Designing a nanobody against a vacuolar ATPase F subunit

The target is the F subunit of a vacuolar H+-transporting two-sector ATPase from Actinomycetes.

Target sequence: MGRVAVIGERDLVTGWSLAGALVCPAEDPEQVRRAWRDLGPEVTVVILTAAADRSLGSGRVGRPLTVVIPE

Starting nanobody, numbered sequentially rather than by an antibody scheme: EVQLLESGGGEVQPGGSLRLSCAASGFTFSSYFMSWYRQAPGKQREWVSIILTNGIALYAESVKGRFTISRDNAKNTLYLQMSSLRAEDTAVYYCARPRSGLLGFLPEYIAYWGQGTLVTVKP

Here is the predicted structure of the unmutated complex.
């Protein structure tokens, strides 16, 4: 049904393409925010690196569901 | 000390099922993504499945629909339910914990491996 996306530093997220996730490399807070804004409606789960999670802050409510990669 | 101890391997006929277990210790199991890999004779170790901290699972295309990864955080145990087994599933299966802060699917990115458990699918 829905897709999984991964947002974060290239070195930490590149391998997720093997699992079929939409990989969105983002190296700084503005790139993270852009990747987040550009997510399509088909994305139901977003995996975030710890830095990406911090860049997005606490304003995320509802969809998509987020999961943070442990540091 | 981190330890990962696999069990449940054995011989099975094509179309059969097996359930693998991995008992984990020495770290906060619930805080880590966990994965299964396998290595067939003469081949490179390859990724099979990963389960996230919230229980969401992803699978390699070759096993999708036939294998189910799960975790029991209260028991510090990772599972792999294998169904509709085929000859090409014959391999040593490894429980793996990814390196903290780095999630690569290549074997060199894995911080800890179990000892492996052999699954043989026989005619």
């Amino acid at each position: 049904m829905g897709r999984v996306a991964v947002i974060g530093e290239r070195d930490l997220v590149t391998g997720w393409s093997l699992a079929g996730a939409l990989v969105c490399p983002a190296e700084d807070p503005e790139q993270v925010r852009r990747a987040w804004r550009d997510l399509g409606p088909e994305v139901t789960v977003v995996i975030l690196t710890a830095a990406a999670d911090r860049s997005l802050g606490s304003g995320r409510v509802g969809r998509p569901l987020t999961v943070v990669i442990p540091e | 000390e981190v330890q990962l101890l696999e069990s449940g391997g054995g011989e099975v006929q094509p179309g059969g099922s097996l359930r693998l277990s991995c008992a984990a210790s020495g770290f906060t199991f619930s805080s880590y993504f966990m994965s299964w890999y396998r290595q067939a004779p003469g081949k490179q170790r390859e990724w099979v499945s990963i389960i996230l901290t919230n229980g969401i699972a992803l699978y390699a295309e070759s096993v999708k629909g036939r294998f189910t990864i799960s975790r029991d955080n209260a028991k510090n145990t990772l599972y792999l339910q294998m169904s509709s087994l085929r000859a090409e599933d014959t391999a040593v299966y490894y429980c793996a914990r990814p390196r903290s802060g780095l999630l690569g699917f290549l074997p060199e990115y894995i911080a800890y491996w179990g000892q492996g458990t052999l699954v043989t699918v026989k005619p």

Nothing here has been measured: every structure and every effect on binding is a model's prediction.

Can the I56→R/S100→P/L102→R variant out-bind the starting design? In the binder's CDR2 loop, I56 rests against target V45, while in CDR3, S100 hydrogen-bonds to the backbone of target E71 and L102 lies on target L12. Yes, the model predicts it can, and it becomes the parent sequence for the next trial. R56 reaches target M1 and V4 and hydrogen-bonds to the backbone of target G2. P100 and R102 only graze the target, and binder L52 loses contact with target V67. Arginine's long reach and polar tip could explain the gain, but the three mutations share the credit.

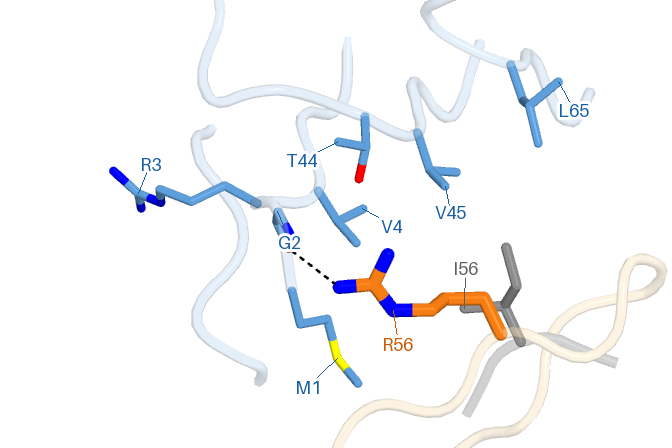
I56→R near target M1, G2, V4 and V45, with the old side chain in gray, the new one in orange and target residues in blue. These views use one predicted model apiece and draw its polar contacts as dashes; the text goes by what most predictions agree on, which may be fewer bonds.

Does F33→H weaken the interaction between binder and target? F33, in CDR1, nestles among target W16, I47, V67, I69 and P70. Yes, the predicted interaction is far weaker. The model cannot place this variant reliably. Histidine is smaller and more polar than phenylalanine, probably a poor match for such a greasy patch.

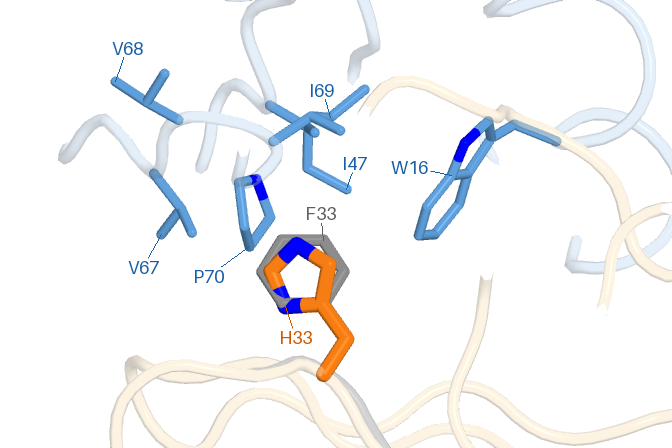
F33→H overlaid on the parent's pose, among target W16, I47, V67, I69 and P70.

Is Y32→A an upgrade over the parent sequence? This CDR1 tyrosine just brushes target P70. No, for predicted binding it's a sideways move, and Y32 stays. Alanine makes no lasting contact with the target, which suggests the ring adds little here.

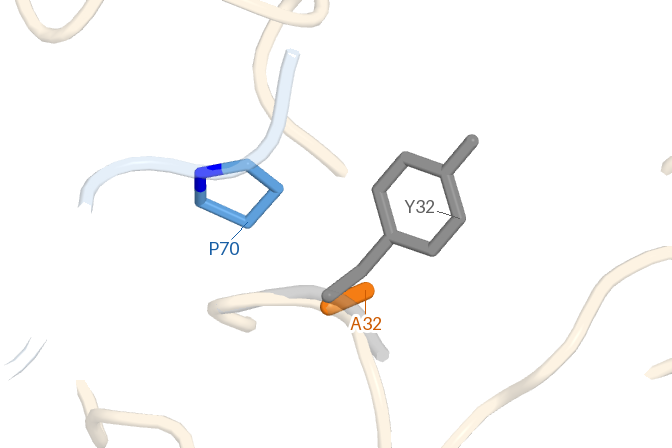
Y32→A beside target P70.

Can Y32→A/L103→V/L106→N out-bind the parent sequence? Y32 skims target P70, and in CDR3, L103 leans on target W16 and I69 while L106 has no regular partner. No, it ties in the prediction and is set aside. V103 keeps target W16 and adds a backbone hydrogen bond to it, but gives up target I69, and binder F33 loses target I47. The gains and losses may simply cancel.

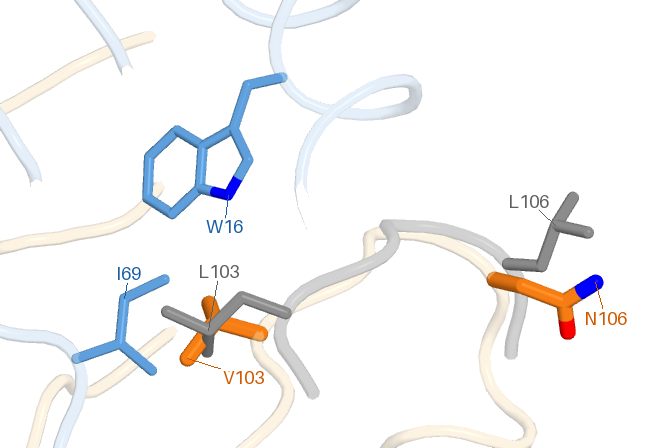
L103→V and L106→N, with target W16 and I69.

Does L58→A loosen the binder's hold? L58, in CDR2, spans target V4, W16 and A19. Yes, predicted binding drops sharply. No dependable pose emerges, but alanine's lone methyl group is presumably too short to bridge these hydrophobic residues and shield them from water.

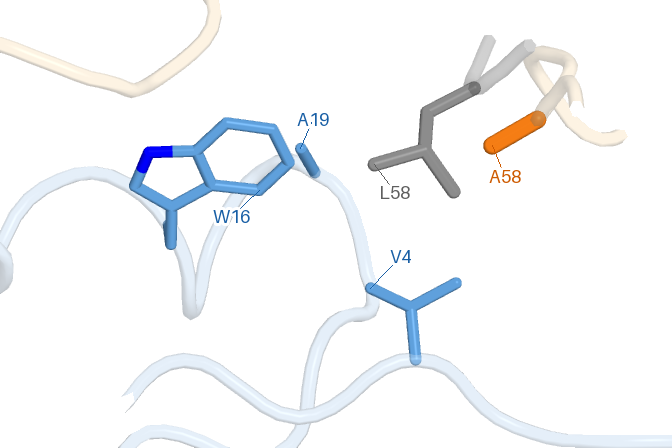
L58→A with target V4, W16 and A19.

Is S31→R/F33→Y/N54→Q an upgrade for binding? In CDR1, S31 lightly touches target P70 and F33 covers the hydrophobic patch around target W16, while N54 in CDR2 sits against target V67. No, it's a large predicted downgrade. The model finds no convincing complex. Burying tyrosine's hydroxyl could be costly, in keeping with the histidine result, though either of the other mutations may contribute.

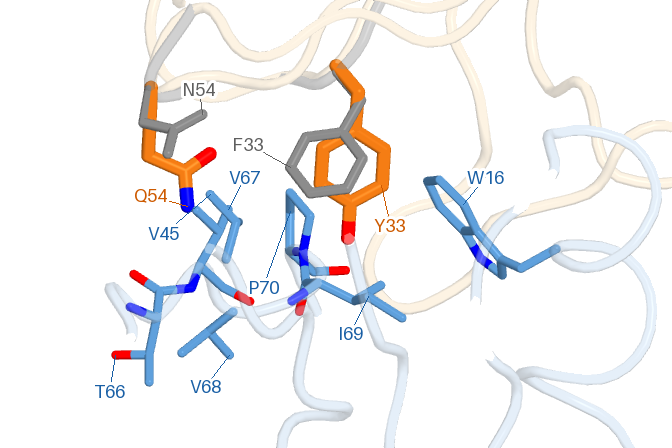
F33→Y and N54→Q overlaid on the parent's pose, near target W16, V45, V67 and P70.

Can N54→D alone out-bind the parent sequence? The asparagine's partner is target V67. No, it is predicted to fall far short. Its placement on the target becomes uncertain. Aspartate is nearly the same shape as asparagine, so the likely trouble is a negative charge beside a nonpolar surface, or the loss of the amide's hydrogen-bond donor.

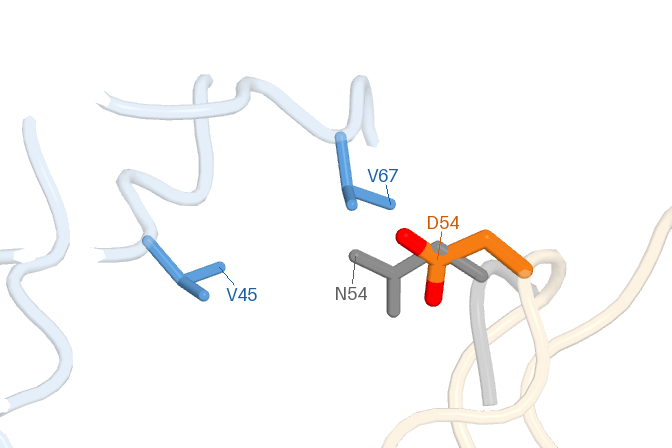
N54→D near target V45 and V67.

Does L52→W/T53→L/G101→I weaken the interaction? In CDR2, L52 presses on target W16 and I47 and T53 grazes target V67, while G101 in CDR3 shares a backbone hydrogen bond with target P70. Yes, the modelled interaction weakens greatly. There is no trustworthy pose to inspect. All three mutations add bulk, so crowding is plausible, but none can be singled out.

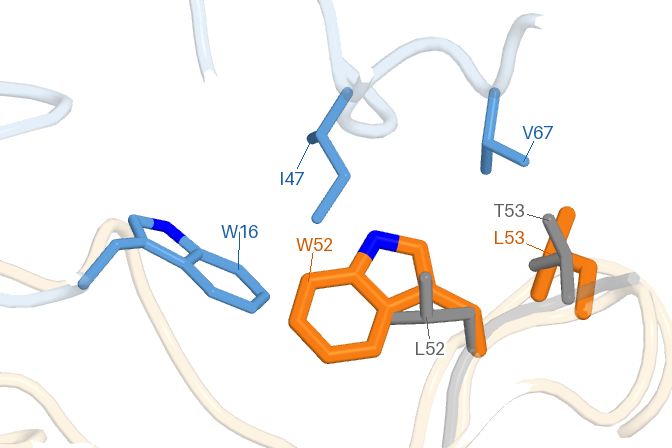
L52→W and T53→L overlaid on the parent's pose, with target W16, I47 and V67.

Is F33→L/I50→L/L103→I an upgrade over the parent sequence? All three binder residues, including I50 in CDR2, meet target W16, with F33 also covering target I47, V67, I69 and P70, and L103 reaching target I69. No, it's a predicted downgrade. L50 and I103 keep their predecessors' partners, but L33 holds only target W16. Binder L52 regains target V67, while binder L58 loses target V4. The shrunken footprint at position 33 is the most visible suspect, though this trial does not isolate it.

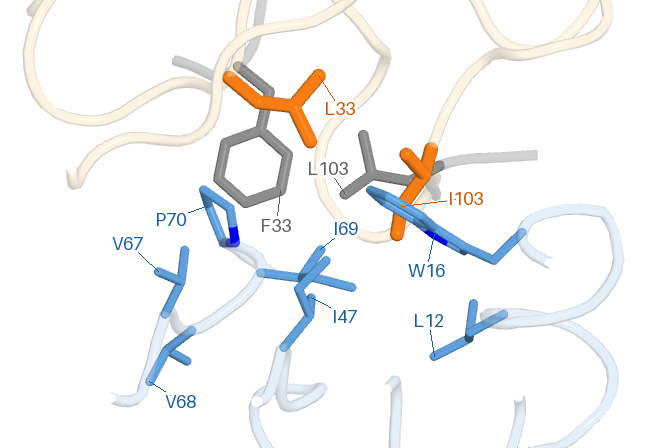
L103→I and F33→L among target W16, I47, V67, I69 and P70.

Can P100→S/G101→L/F105→L out-bind the parent sequence? Along CDR3, P100 brushes target P70 and E71, G101 bonds to the backbone of target P70, and F105 lies across target G15, W16, L18 and A19. No, its computed binding falls well short. S100 gains a backbone hydrogen bond with target E71, which L101 also touches, but the bond to target P70 disappears, as does binder F33's contact there. L105 retains only target L18 and A19. Losing the glycine and losing the aromatic ring may both matter.

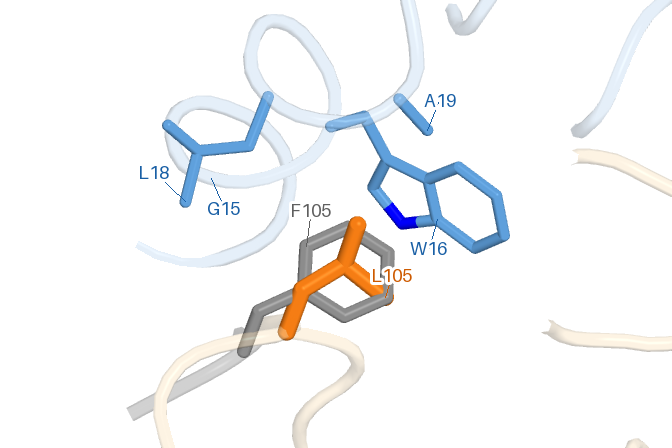
F105→L against target G15, W16, L18 and A19.

Does S31→T weaken the interaction? S31 makes only glancing contact with target P70. No, the predicted interaction is essentially unaffected, and serine stays. Threonine touches the same proline just as lightly, so its extra methyl group seems to find little to do.

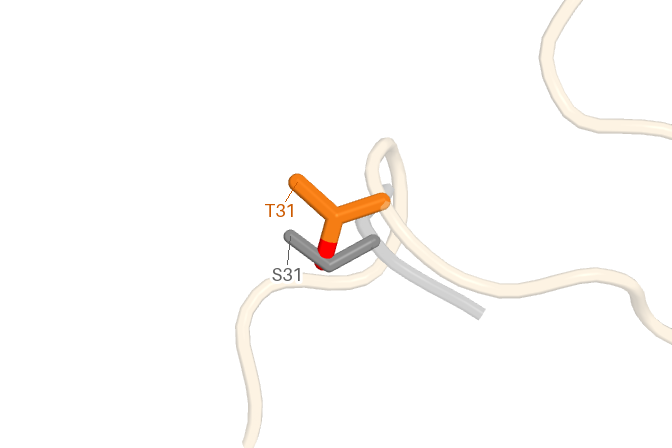
S31→T, with no target residue near enough to draw.

Is L103→V/L106→N/Y109→H an upgrade for binding? L103 contacts target W16 and I69, whereas L106 and Y109, also in CDR3, have no consistent target contact. Yes, it's a predicted upgrade, and all three mutations enter the parent sequence. V103 again rests on target W16 and makes a backbone hydrogen bond to it, while N106 and H109 stay unengaged. Binder F33 loses target I47, and binder F105 loses target L18. These contacts don't explain the gain. The earlier tie, with Y32→A in place of Y109→H, hints that H109 helps indirectly, perhaps through loop shape.

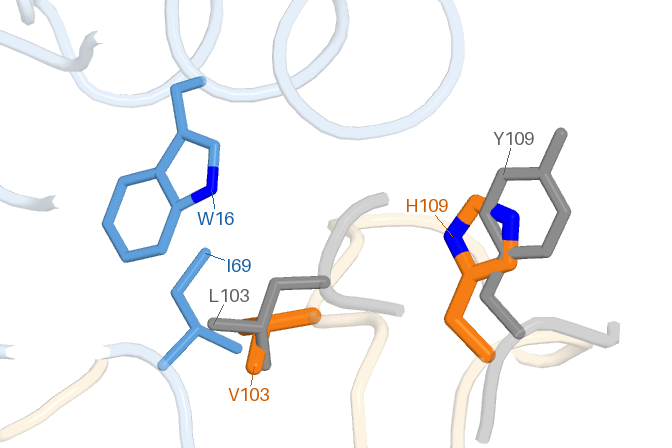
L103→V and Y109→H, with target W16 and I69.

Can F33→L/R56→I/P100→S out-bind this new parent sequence? F33 covers target W16, V67, I69 and P70, and P100 skims target P70 and E71. R56 touches target M1 and V4 and now hydrogen-bonds to target T44 as well as G2. No, the model puts it far behind. It yields no settled pose. Undoing two mutations from the first trial while removing the ring at position 33 probably strips away several supports at once.

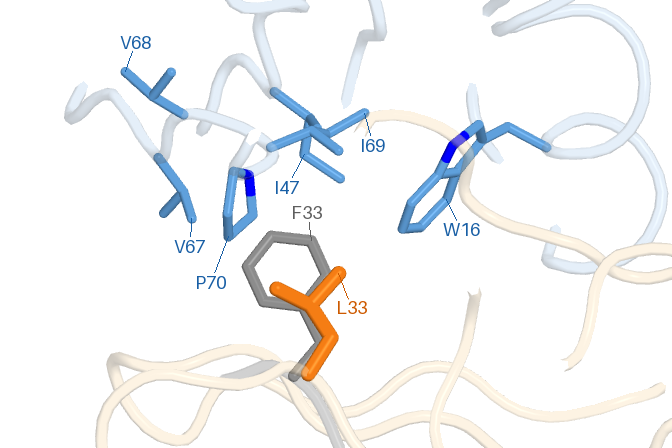
F33→L among target W16, V67, I69 and P70.

Does T53→W/R56→Q/R102→H weaken the interaction? T53 brushes target V67, and R56 engages target M1, G2, V4 and T44. In this parent, R102 lies on target L12 and forms a salt bridge with target D11, plus a hydrogen bond to its backbone. Yes, binding is expected to be much weaker. The model cannot settle on a complex. Neither glutamine nor histidine matches arginine's reach or dependable positive charge, and tryptophan may crowd CDR2, so the cause stays open.

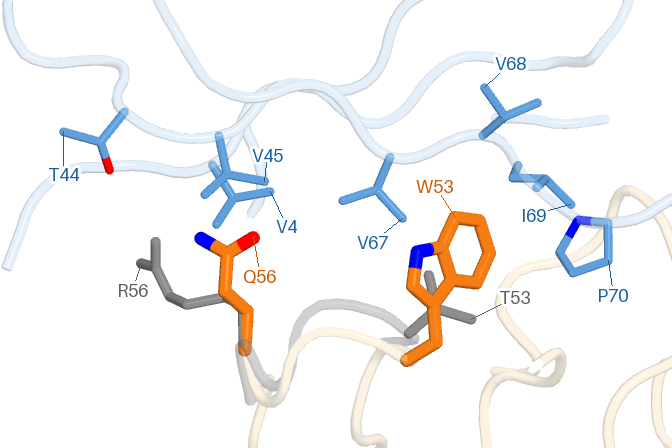
R56→Q and T53→W overlaid on the parent's pose, near target V4, T44, V45 and V67.

Is G101→E an upgrade over the parent sequence? The glycine pairs backbone to backbone with target P70. No, it's a steep downgrade in predicted binding. The binder shifts position, E101 merely grazes target R60, and binder R102 and V103 lose their packing against target L12 and W16, respectively. Together with the isoleucine and leucine variants, this suggests that the loop needs glycine's flexibility or has no room for a side chain here.

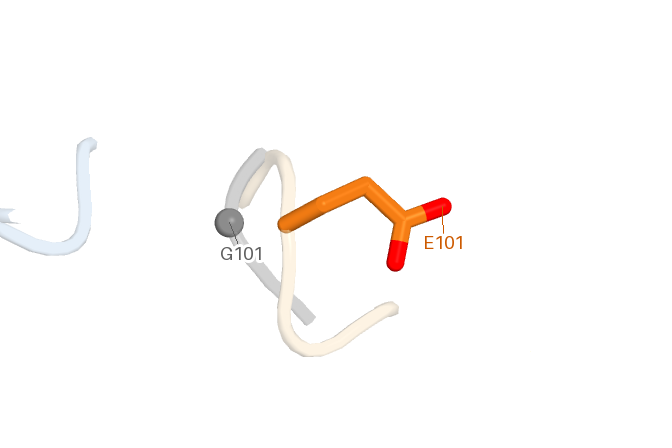
G101→E with the parent binder overlaid on the variant's pose, and no target residue near enough to draw.

Can I50→W/P100→Q/V103→Y out-bind the parent sequence? I50 and V103 both sit against target W16, while P100 lightly touches target P70 and E71. No, it falls far short in the prediction. No reliable arrangement appears. Two large aromatics may overfill the space around the target's tryptophan, although losing proline's stiffness could also count.

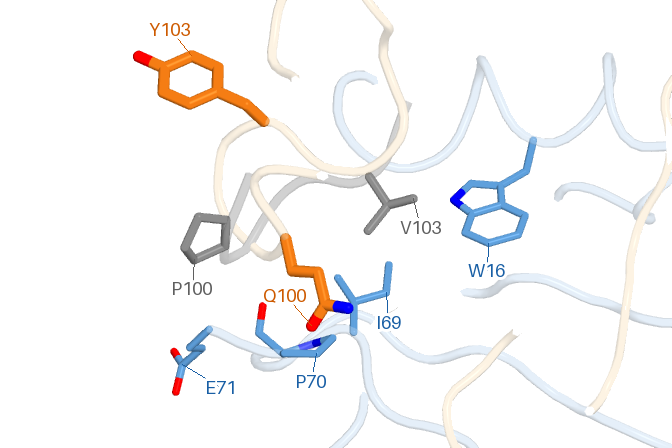
V103→Y and P100→Q overlaid on the parent's pose, with target W16, I69, P70 and E71.

Does Y32→A weaken the interaction when made in the current parent sequence? Y32 still only skims target P70. No, the predicted interaction tightens, and A32 is carried forward. Alanine also skims that proline, and binder L52 regains target V67, so a smaller residue may let the neighboring loops settle closer. The same mutation was neutral before L103→V/L106→N/Y109→H, a reminder that a mutation's effect can depend on the rest of the sequence.

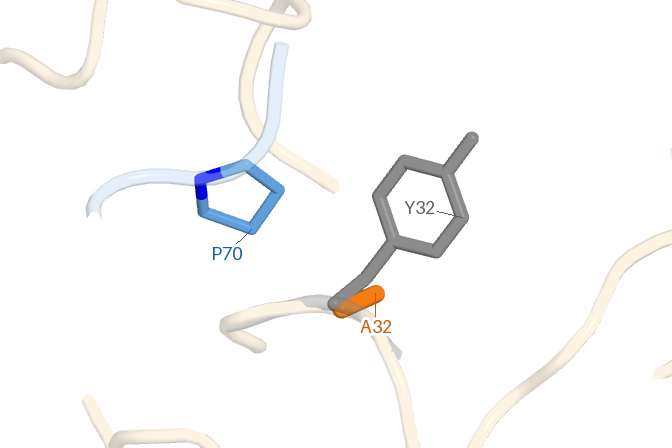
Y32→A next to target P70.

Is Y59→F/V103→I/F105→Y an upgrade for binding? Y59 in CDR2 grazes target A19, V103 rests on target W16, and F105 covers target G15, W16 and A19. No, the model calls it a major downgrade. F59 and I103 keep the same partners, but Y105 touches only target L18. Its added hydroxyl may push the ring from its seat on the helix, though the other mutations are not ruled out.

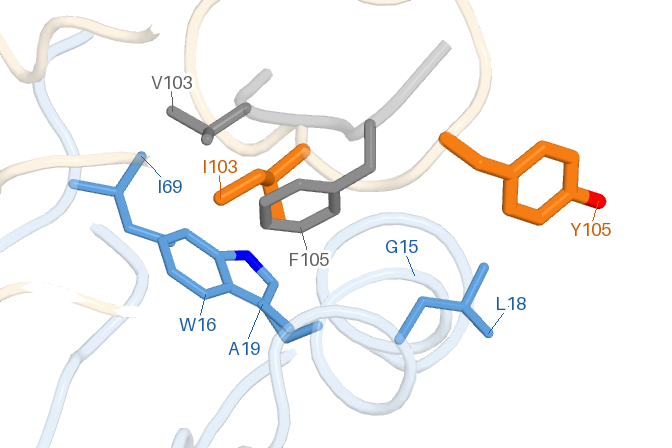
F105→Y and V103→I with target G15, W16, L18 and A19.

Can R56→W out-bind the parent sequence? R56 lies along target M1 and V4 and hydrogen-bonds to target G2 and T44. No, its predicted binding falls far short, so arginine stays. Tryptophan settles against target V45 and L65 instead and makes neither hydrogen bond. Hydrophobic bulk apparently cannot replace arginine's polar contacts, which also fits the poorer showing of the variants with isoleucine here.

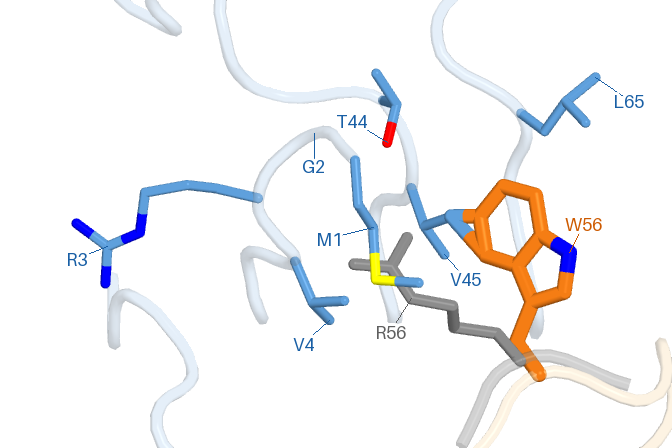
R56→W near target M1, G2, V4, T44, V45 and L65.

The best design overall carries Y32→A/I56→R/S100→P/L102→R/L103→V/L106→N/Y109→H. It is predicted to bind far better than the starting nanobody, and the model is confident of its interface.

Final sequence: EVQLLESGGGEVQPGGSLRLSCAASGFTFSSAFMSWYRQAPGKQREWVSIILTNGRALYAESVKGRFTISRDNAKNTLYLQMSSLRAEDTAVYYCARPRPGRVGFNPEHIAYWGQGTLVTVKP

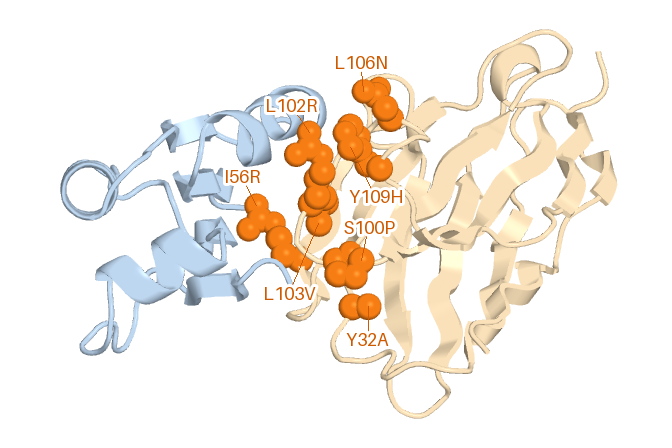
The whole final complex, with the target in pale blue, the binder in pale orange and the side chains that differ from the start as orange spheres.

The predictions favor a binder that surrounds target W16 with closely fitted hydrophobic side chains, here F33, I50, L52, L58, V103 and F105. Single mutations make the strongest case for phenylalanine at binder position 33, which also covers target V67, I69 and P70, and for leucine at 58, which reaches target V4 and A19. Combined mutations suggest keeping modest aliphatic residues at 50, 52 and 103, and phenylalanine at 105 against the target helix.

Around that core, the model prefers arginine at binder position 56 for hydrogen bonds to target G2 and T44, neutral asparagine at 54 beside target V67, and glycine at 101 for the backbone bond to target P70. Alanine at 32 helps in the final CDR3 setting. The predictions argue against making the core rings more polar, shortening binder L58, putting a negative charge at 54, giving 101 a side chain, or crowding target W16 with larger aromatics.